Biochemist: The target is a putative zinc finger/helix-turn-helix protein of the YgiT family, from Eubacteriales.

Target sequence: MRKITFDKNLRNLRKMYGMSMSDLGKIINVSKQSISKYENGCYPSFHIVTSIAEYFNYSLDDLVYGDIESDPDKDSLKFLNFLDQKLDVLKKEVNLFNKEINLKIDDAKREIFKSVEIKDTNSK

Starting nanobody, numbered sequentially: QVQLQESGGGLVQPGGSLRLSCIASGRTSSIGAMGWFRQVPGKERTFVSGIGWRTGTTYYVNSVKGRFTISRDRAKNTVYLQMNSLKPEDTAVYYCAALDSRSNEEYWGQGTQVTVSS

Structure prediction before any mutation:
């Protein structure tokens, strides 16, 4: 039977990405105290394990049984894969926000033109 | 399964340039990042440079910053490493690597020799 190393791996992942227990808890929607328990051998429900794996781009096998390093210089390509994914999500969110702003600007322009047109007809 | 094929290695004098290429084939739609590692005989393989496949975000180790440039052509599933101002210290076998976007599963090429000497 393979040795479960999930508690060590979770701690090392959190440290590799510079996260506090509170930071990670907010991401996977559990308390800081729960993260502490998970990192000290109190294993979470399967749903929480899969959420962690998905967030960090790790297979369940690697997360549960692997040997995950905490030093990002030793796993620089894995760090880059994680960063690239998060940056891609952020870029998409910014693009959607920019589209929303431009629609509001267009609406404001239309209301201003209506106001100018009404003034012109009334003044004469 | 992803297969990687490096090319572009060779012998060059100090101060010279080489361009490495790595073509990915197989299940390439799942690639999240690609990059280059290098290995000197008797030492561990070390990271050189990488590029995120989605955004093109690059990363370089300090010893090659300003001298090496990584780039990608997504249409050809190819990553390039332009190596300028080469030093004898850059002599190594250079390996192309790719990571699966969702699991960090690693794929490796066979390596290409780069030798920088007078």
């Amino acid at each position: 039977m393979r040795k479960i190393t999930f508690d060590k791996n979770l701690r090392n992942l959190r440290k590799m990405y510079g996260m506090s227990m509170s930071d990670l808890g907010k991401i996977i929607n559990v308390s800081k105290q729960s993260i502490s328990k998970y990192e000290n051998g109190c294993y979470p429900s399967f749903h929480i394990v899969t959420s962690i794996a998905e967030y960090f781009n790790y297979s369940l096998d690697d997360l549960v049984y692997g040997d995950i390093e905490s030093d990002p210089d030793k796993d620089s390509l894995k760090f880059l894969n994680f960063l690239d994914q998060k940056l891609d999500v952020l870029k998409k969110e910014v693009n959607l926000f920019n589209k929303e702003i431009n629609l509001k600007i267009d609406d404001a322009k239309r209301e201003i033109f209506k106001s100018v047109e009404i003034k012109d007809t009334n003044s004469k | 399964q992803v297969q990687l094929q490096e090319s572009g290695g060779g012998l060059v004098q100090p101060g010279g340039s080489l361009r490495l290429s790595c073509i990915a084939s197989g299940r390439t739609s799942s690639i999240g990042a690609m990059g280059w590692f290098r290995q000197v005989p008797g030492k561990e393989r070390t990271f050189v440079s990488g590029i995120g496949w989605r955004t093109g975000t690059t990363y370089y180790v300090n010893s090659v910053k300003g001298r090496f440039t990584i780039s990608r052509d997504r249409a050809k599933n190819t990553v390039y490493l332009q190596m300028n101002s080469l030093k004898p210290e850059d002599t190594a076998v250079y390996y192309c690597a790719a990571l699966d976007s969702r699991s960090n599963e690693e794929y490796w090429g066979q390596g290409t020799q780069v030798t920088v000497s007078s």

Structural biologist: Every structure and binding outcome here is a prediction, and none is measured.

Biochemist: The first mutant is Gly35Ser + Thr55Asn + Ala97Met. The nanobody's Gly35 and Ala97 graze target Leu77, while Thr55 in CDR2 hydrogen-bonds to target Asp84 and rests against Leu87 and Asp88. What's the predicted effect on binding?

Structural biologist: Negative. Ser35 and Met97 pack against target Leu77, and Asn55 adds a hydrogen bond to Lys91 but leaves Asp88. The extra bulk may crowd Leu77, though no single mutation can be blamed.

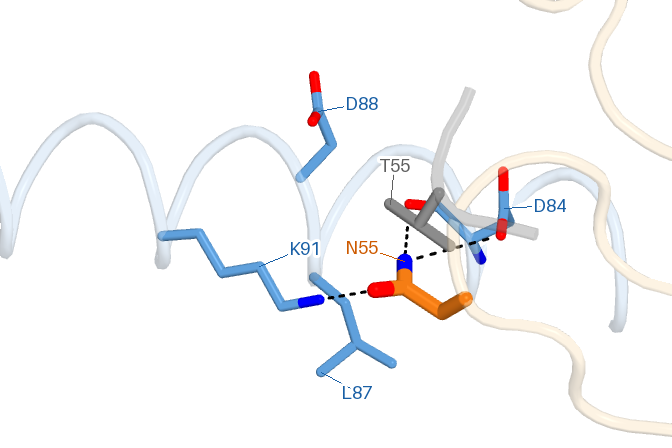
Thr55Asn near target Asp84, Leu87, Asp88 and Lys91, with the old side chain gray, the new one orange and target residues blue. The close-ups each come from a single predicted structure, whose polar contacts are dashed; the text follows the consensus of the predictions, so the two can differ.

Biochemist: In CDR3, Leu99 lies against target Leu77, Lys78 and Asn81, and the backbone of Asp100 hydrogen-bonds to that asparagine. Does Leu99Phe + Asp100Ser make the association less stable?

Structural biologist: Yes, far less stable in the prediction, with no reliable binding pose. A rigid aromatic ring may not fit where the leucine meets the target helix.

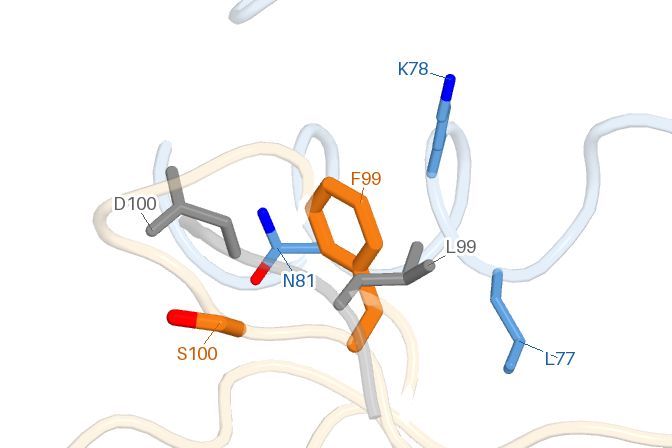
Leu99Phe + Asp100Ser beside target Leu77, Lys78 and Asn81.

Biochemist: Gly32 in CDR1 skims target Asn81 and Asp84. In CDR2, Arg54 forms a salt bridge with target Asp84 and touches Asp88, while Thr57 contacts Leu80 and Leu87. Would dropping Gly32Ser + Arg54Asp + Thr57Ile mean missing a better binder?

Structural biologist: No, drop it; predicted binding collapses and the pose is uncertain. I suspect Asp54, which would put a negative charge beside two target aspartates.

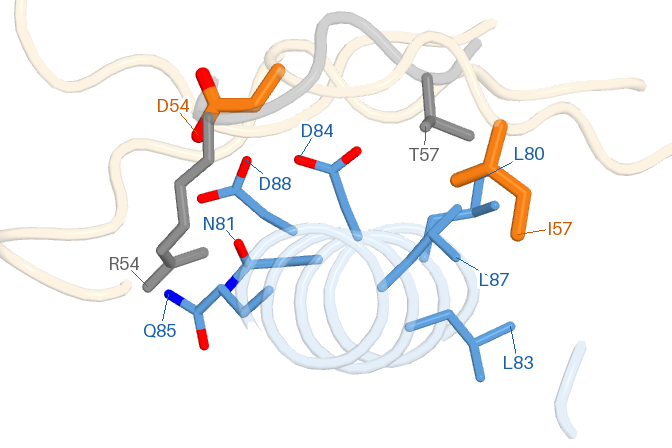
Arg54Asp and Thr57Ile with target Leu80, Asp84, Leu87 and Asp88.

Biochemist: Does Arg54Ser + Leu99Phe make the nanobody stick better? It replaces the arginine paired with target Asp84 and the leucine on target Leu77.

Structural biologist: No, it is predicted to bind much worse, again without a trustworthy pose. Serine cannot form the salt bridge, and Phe99 may be too bulky; either could be responsible.

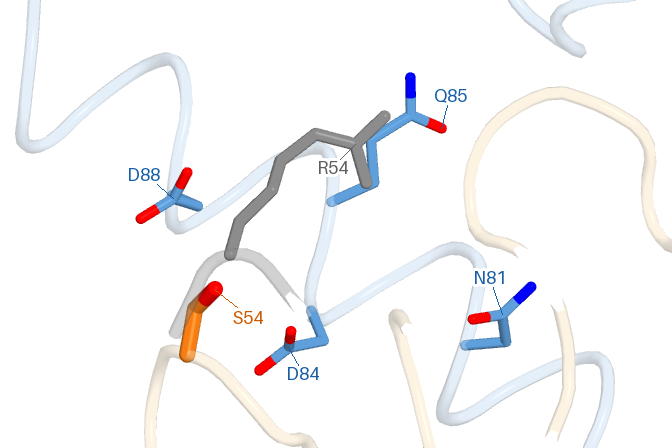
Arg54Ser near target Asn81, Asp84, Gln85 and Asp88.

Biochemist: Tyr59 in CDR2 covers target Ser76 and Leu80, and Ser103 in CDR3 brushes target Asn57 and Ser59. How would you sum up Tyr59Thr + Ser103Asn?

Structural biologist: Neutral, as modelled. Thr59 keeps target Leu80 but loses Ser76, and Asn103 stays peripheral. New contacts from Phe47 to target Asp73 and Arg54 to target Asn81 may compensate. The starting design remains the current lead.

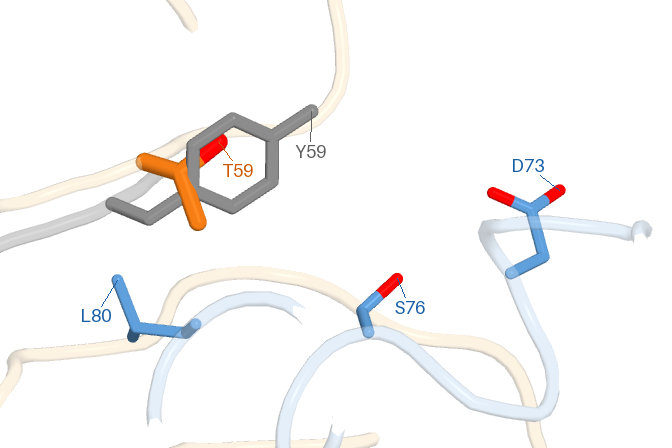
Tyr59Thr beside target Asp73, Ser76 and Leu80.

Biochemist: Thr57 sits against target Leu80 and Leu87. Does Thr57Ile alone destabilize the complex?

Structural biologist: No, predicted stability is about the same, so it isn't adopted. Ile57 keeps target Leu87 and trades Leu80 for Asp84, apparently an even exchange.

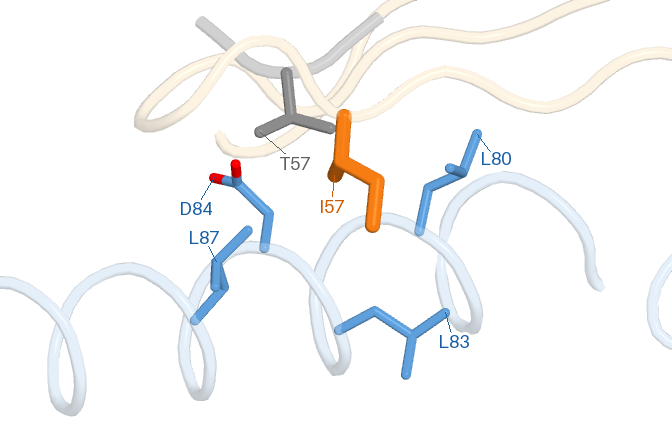
Thr57Ile among target Leu80, Leu83, Asp84 and Leu87.

Biochemist: Thr55 hydrogen-bonds to target Asp84, Ser101's backbone bonds to target Asn81, and Ser103 grazes the loop at target Asn57. If I skip Thr55Leu + Ser101Lys + Ser103Thr, do I miss a better binder?

Structural biologist: Yes, keep it; it is predicted to bind better and becomes the current lead. Leu55 gives up a side-chain hydrogen bond but retains its backbone bond to target Asp84 and packs against Leu87 and Asp88. Lys101 preserves the backbone bond, and Thr103 also brushes target Tyr58. Arg54 and Thr57 gain hydrogen bonds to target Asn81 and Asp84, respectively. Pairing leucine with leucine plausibly helps, but the three mutations share the credit.

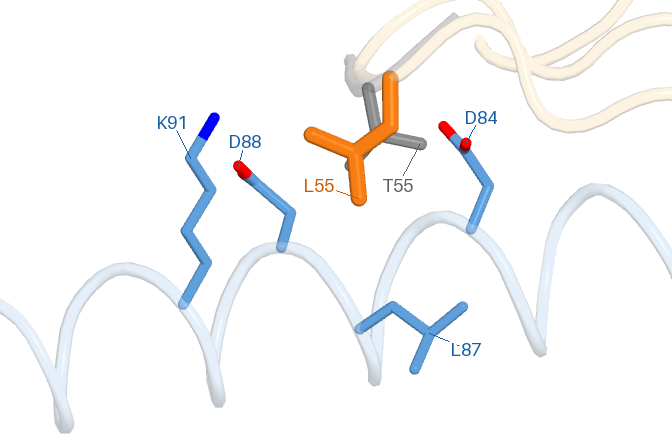
Thr55Leu with target Asp84, Leu87, Asp88 and Lys91.

Biochemist: Ala33 in CDR1 nestles against target Leu77 and Asn81. Does Ala33Thr improve binding?

Structural biologist: No, predicted binding is far worse, and no convincing pose emerges. There seems to be room for a methyl group here, but not a branched side chain.

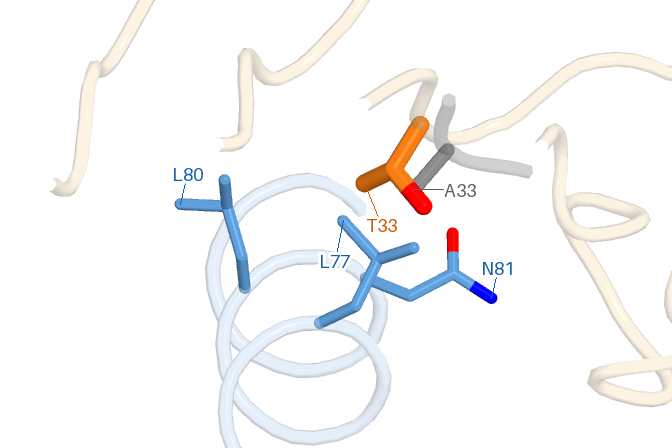
Ala33Thr facing target Leu77, Leu80 and Asn81.

Biochemist: Leu55 rests on target Leu87 and Asp88, and Glu106 in CDR3 forms a salt bridge with target Lys78. What's the effect of Leu55Phe + Glu106Tyr?

Structural biologist: Negative, by prediction. Phe55 extends to target Lys91, and Tyr106 hydrogen-bonds to the backbone of target Lys74 and Leu77. However, the Lys78 salt bridge goes, Ala33 leaves target Asn81 and framework Phe47 leaves target Leu77. The two rings may shift the nanobody off its central contacts.

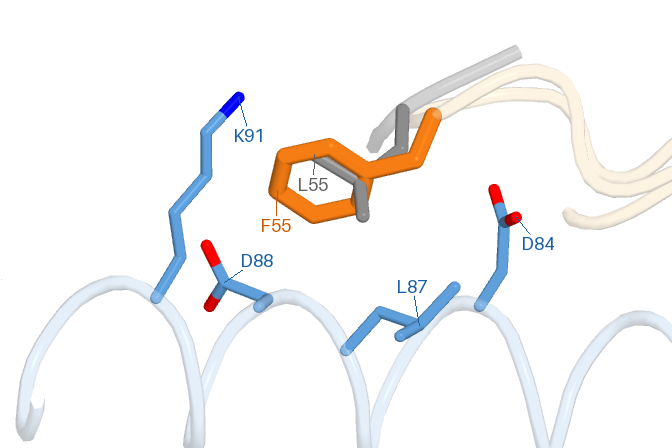
Leu55Phe near target Asp84, Leu87, Asp88 and Lys91.

Biochemist: In the current lead, Thr57 touches target Leu80 and hydrogen-bonds to Asp84. Does Thr57Ile weaken the association in this background?

Structural biologist: No, the modelled association becomes more stable, making this the current lead. Ile57 keeps target Leu80 but loses the hydrogen bond, and Asp100's backbone bond to target Asn81 also goes. The contacts don't explain the gain. Since this mutation was neutral earlier, it may depend on nearby Leu55 forming a hydrophobic patch with it.

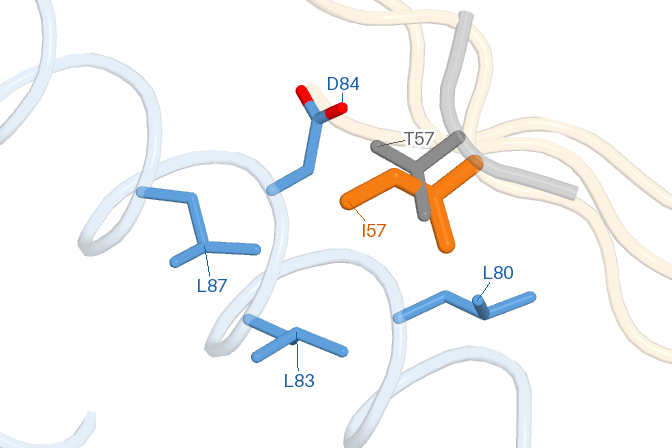
Thr57Ile beside target Leu80, Leu83, Asp84 and Leu87.

Biochemist: Ile57 contacts target Leu80, Leu99 contacts target Leu77 and Lys78, and Thr103 skims the target's Asn57 loop. Would leaving out Ile57Val + Leu99Asp + Thr103Asp cost me a better binder?

Structural biologist: No, drop it; predicted binding declines sharply. Val57 still meets target Leu80, and Asp99 even gains a salt bridge to Lys78 and a hydrogen bond to Asn81. But Asp103 has no consistent contact, Phe47 leaves target Leu77, and Lys101 loses its backbone bond. Burying a charge against target Leu77 probably costs more than the salt bridge returns.

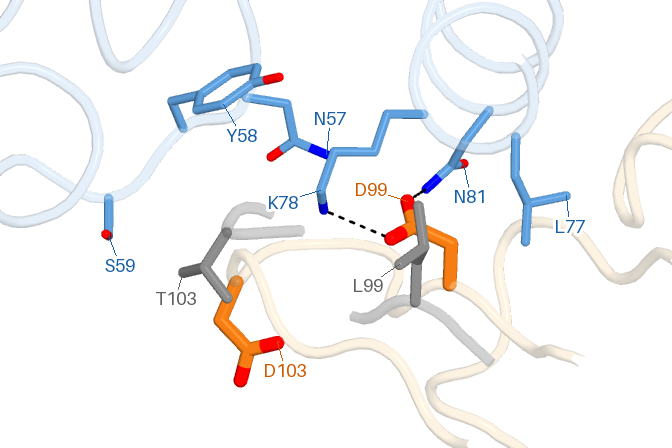
Leu99Asp and Thr103Asp with target Asn57, Tyr58, Ser59, Leu77, Lys78 and Asn81.

Biochemist: Asp100 now only grazes target Asn81. Does Asp100Glu make the nanobody stick better?

Structural biologist: No, predicted binding stays roughly where it was, and Asp100 is retained. Glu100 is just as marginal, though Ile57 loses its packing on target Leu80. This side chain probably contributes little to the interface.

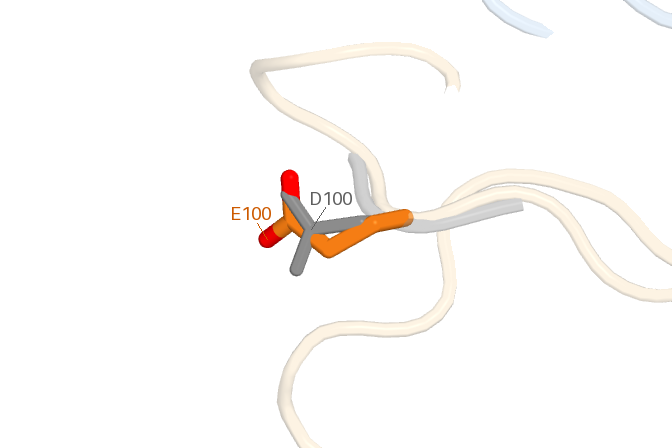
Asp100Glu, with no target residue close enough to be drawn.

Biochemist: Trp53 in CDR2 makes glancing contact with target Asp84, as Thr103 does with target Asn57, Tyr58 and Ser59. What does Trp53Arg + Thr103Ser do?

Structural biologist: Negative, computationally. Both replacements keep those faint contacts, Arg53 forms no salt bridge, and Leu55 loses packing against target Asp84. Tryptophan may support the shape of CDR2, but the contacts say little.

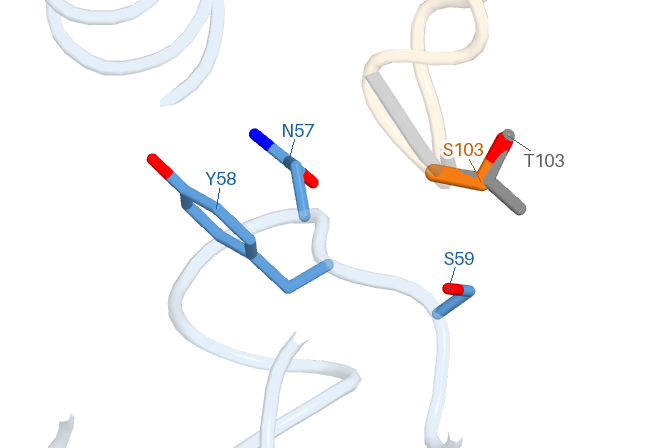
Thr103Ser beside target Asn57, Tyr58 and Ser59.

Biochemist: Gly50 in CDR2 lies just within reach of target Leu77 and Leu80, and Tyr59 covers target Ser76 and Leu80. Does Gly50Ala + Tyr59Asn make the complex less stable?

Structural biologist: Yes, much less in the prediction, with no dependable pose. Threonine was tolerated at 59, so the ring alone seems an unlikely explanation. Ala50 may crowd the target leucines, or asparagine may be too polar for Leu80.

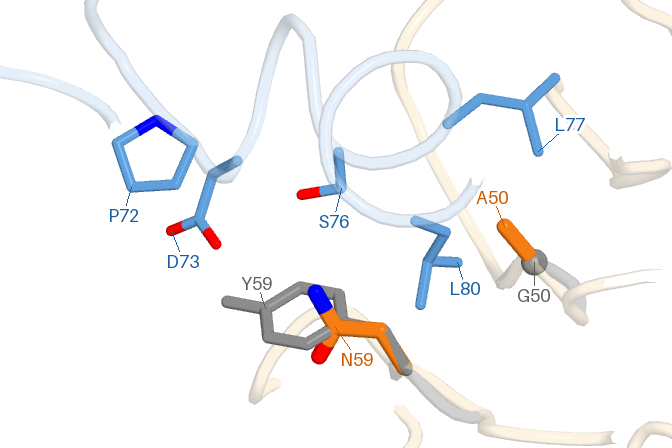
Gly50Ala + Tyr59Asn, laid onto the earlier design's pose, near target Asp73, Ser76, Leu77 and Leu80.

Biochemist: Arg54 lies along target Asp84, Gln85 and Asp88, and Lys101's backbone bonds to target Asn81. Would I miss a better binder by dropping Arg54Ser + Lys101Ser?

Structural biologist: No, binding is expected to decline. Ser54 keeps its backbone bond to target Asp84 but packs only on Asp88, and Ser101's backbone bond switches to target Asn57. Removing two positive charges probably hurts near this acidic patch. A pose survives with Ser54, which casts more suspicion on Phe99 in the earlier pairing.

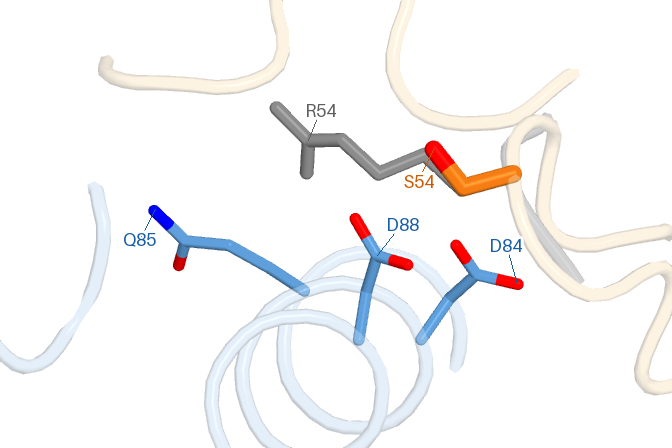
Arg54Ser near target Asp84, Gln85 and Asp88.

Biochemist: Ala33 still sits against target Leu77 and Asn81. Does Ala33Met give a tighter hold?

Structural biologist: No, predicted binding is far worse, with no credible pose. Flexible, nonpolar methionine fares as badly as threonine, which points to size as the limit.

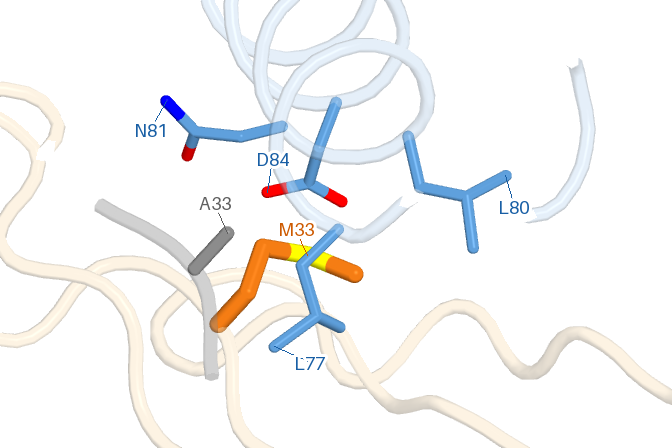
Ala33Met facing target Leu77, Leu80, Asn81 and Asp84.

Biochemist: Ile51 in CDR2 brushes target Leu77 and Leu80, while Leu99 packs on target Leu77 and Lys78. What's the effect of Ile51Val + Leu99Val?

Structural biologist: Positive, as predicted, and this becomes the current lead. Val51 grazes only target Leu80, and Val99 keeps Leu77 while exchanging Lys78 for Asn81. Asp100 regains its backbone bond to target Asn81, although Tyr59 leaves target Ser76. A smaller hydrophobic residue at 99 may let CDR3 settle closer, but Val51 could contribute too.

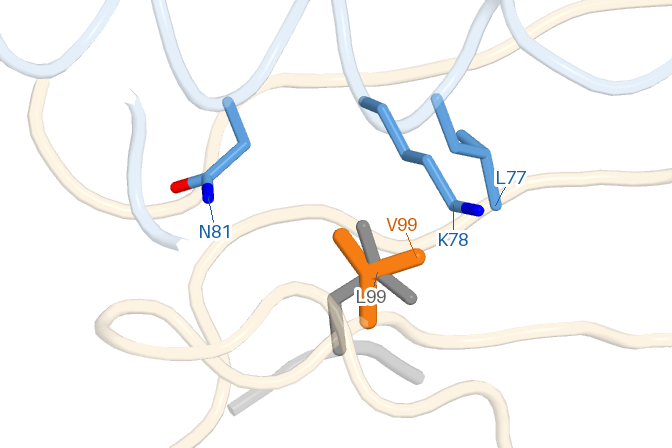
Leu99Val beside target Leu77, Lys78 and Asn81.

Biochemist: Leu55 packs on target Asp84, Leu87 and Asp88, and Arg102 in CDR3 shares a backbone hydrogen bond with target Tyr58. Does Leu55Ala + Arg102Pro destabilize the association?

Structural biologist: Yes, it is predicted to be less stable. Ala55 packs only on target Leu87, and Pro102, which has no backbone NH, loses the bond to Tyr58. New CDR2 backbone bonds to target Asp84 apparently fail to compensate.

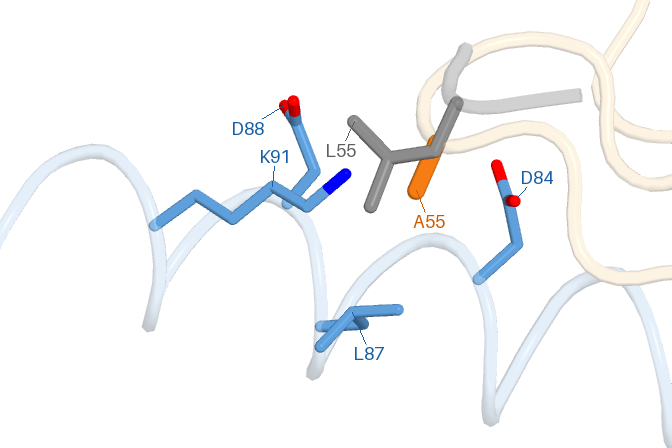
Leu55Ala with target Asp84, Leu87, Asp88 and Lys91.

Biochemist: Which design is best overall?

Structural biologist: The one carrying Ile51Val + Thr55Leu + Thr57Ile + Leu99Val + Ser101Lys + Ser103Thr. It is predicted to bind far better than the start, with a confidently modelled interface.

Final sequence: QVQLQESGGGLVQPGGSLRLSCIASGRTSSIGAMGWFRQVPGKERTFVSGVGWRLGITYYVNSVKGRFTISRDRAKNTVYLQMNSLKPEDTAVYYCAAVDKRTNEEYWGQGTQVTVSS

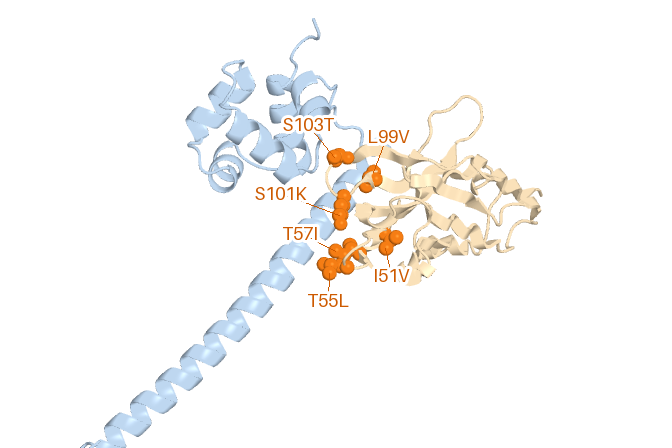
The whole final complex, with the target pale blue, the nanobody pale orange and side chains that differ from the start as orange spheres.

Biochemist: So what does this target want from a binder?

Structural biologist: The predictions favor a close fit along the target helix that carries Leu77, Asn81 and Asp84. Target Leu77 is covered by the nanobody's Phe37, Phe47 and a compact hydrophobic residue at 99, with alanine close by at 33. Target Asn81 takes hydrogen bonds from Asn104 and the backbone at 100 and 101.

In CDR2, they favor Arg54 against target Asp84 and Asp88, and medium-sized hydrophobic residues at 55 and 57, near target Leu87 and Leu80. Glu106 and framework Glu44 pair with target Lys78 and Lys74, while the backbone at 102 and 104 holds the target's Asn57–Tyr58 loop.

Avoid enlarging Ala33. On less direct evidence, from combined mutations, also avoid an aromatic or acidic residue at 99, losing Arg54 or Glu106, crowding Gly50, and proline at 102. Extra contacts alone are a poor guide, since several mutants gain them yet are predicted to bind worse.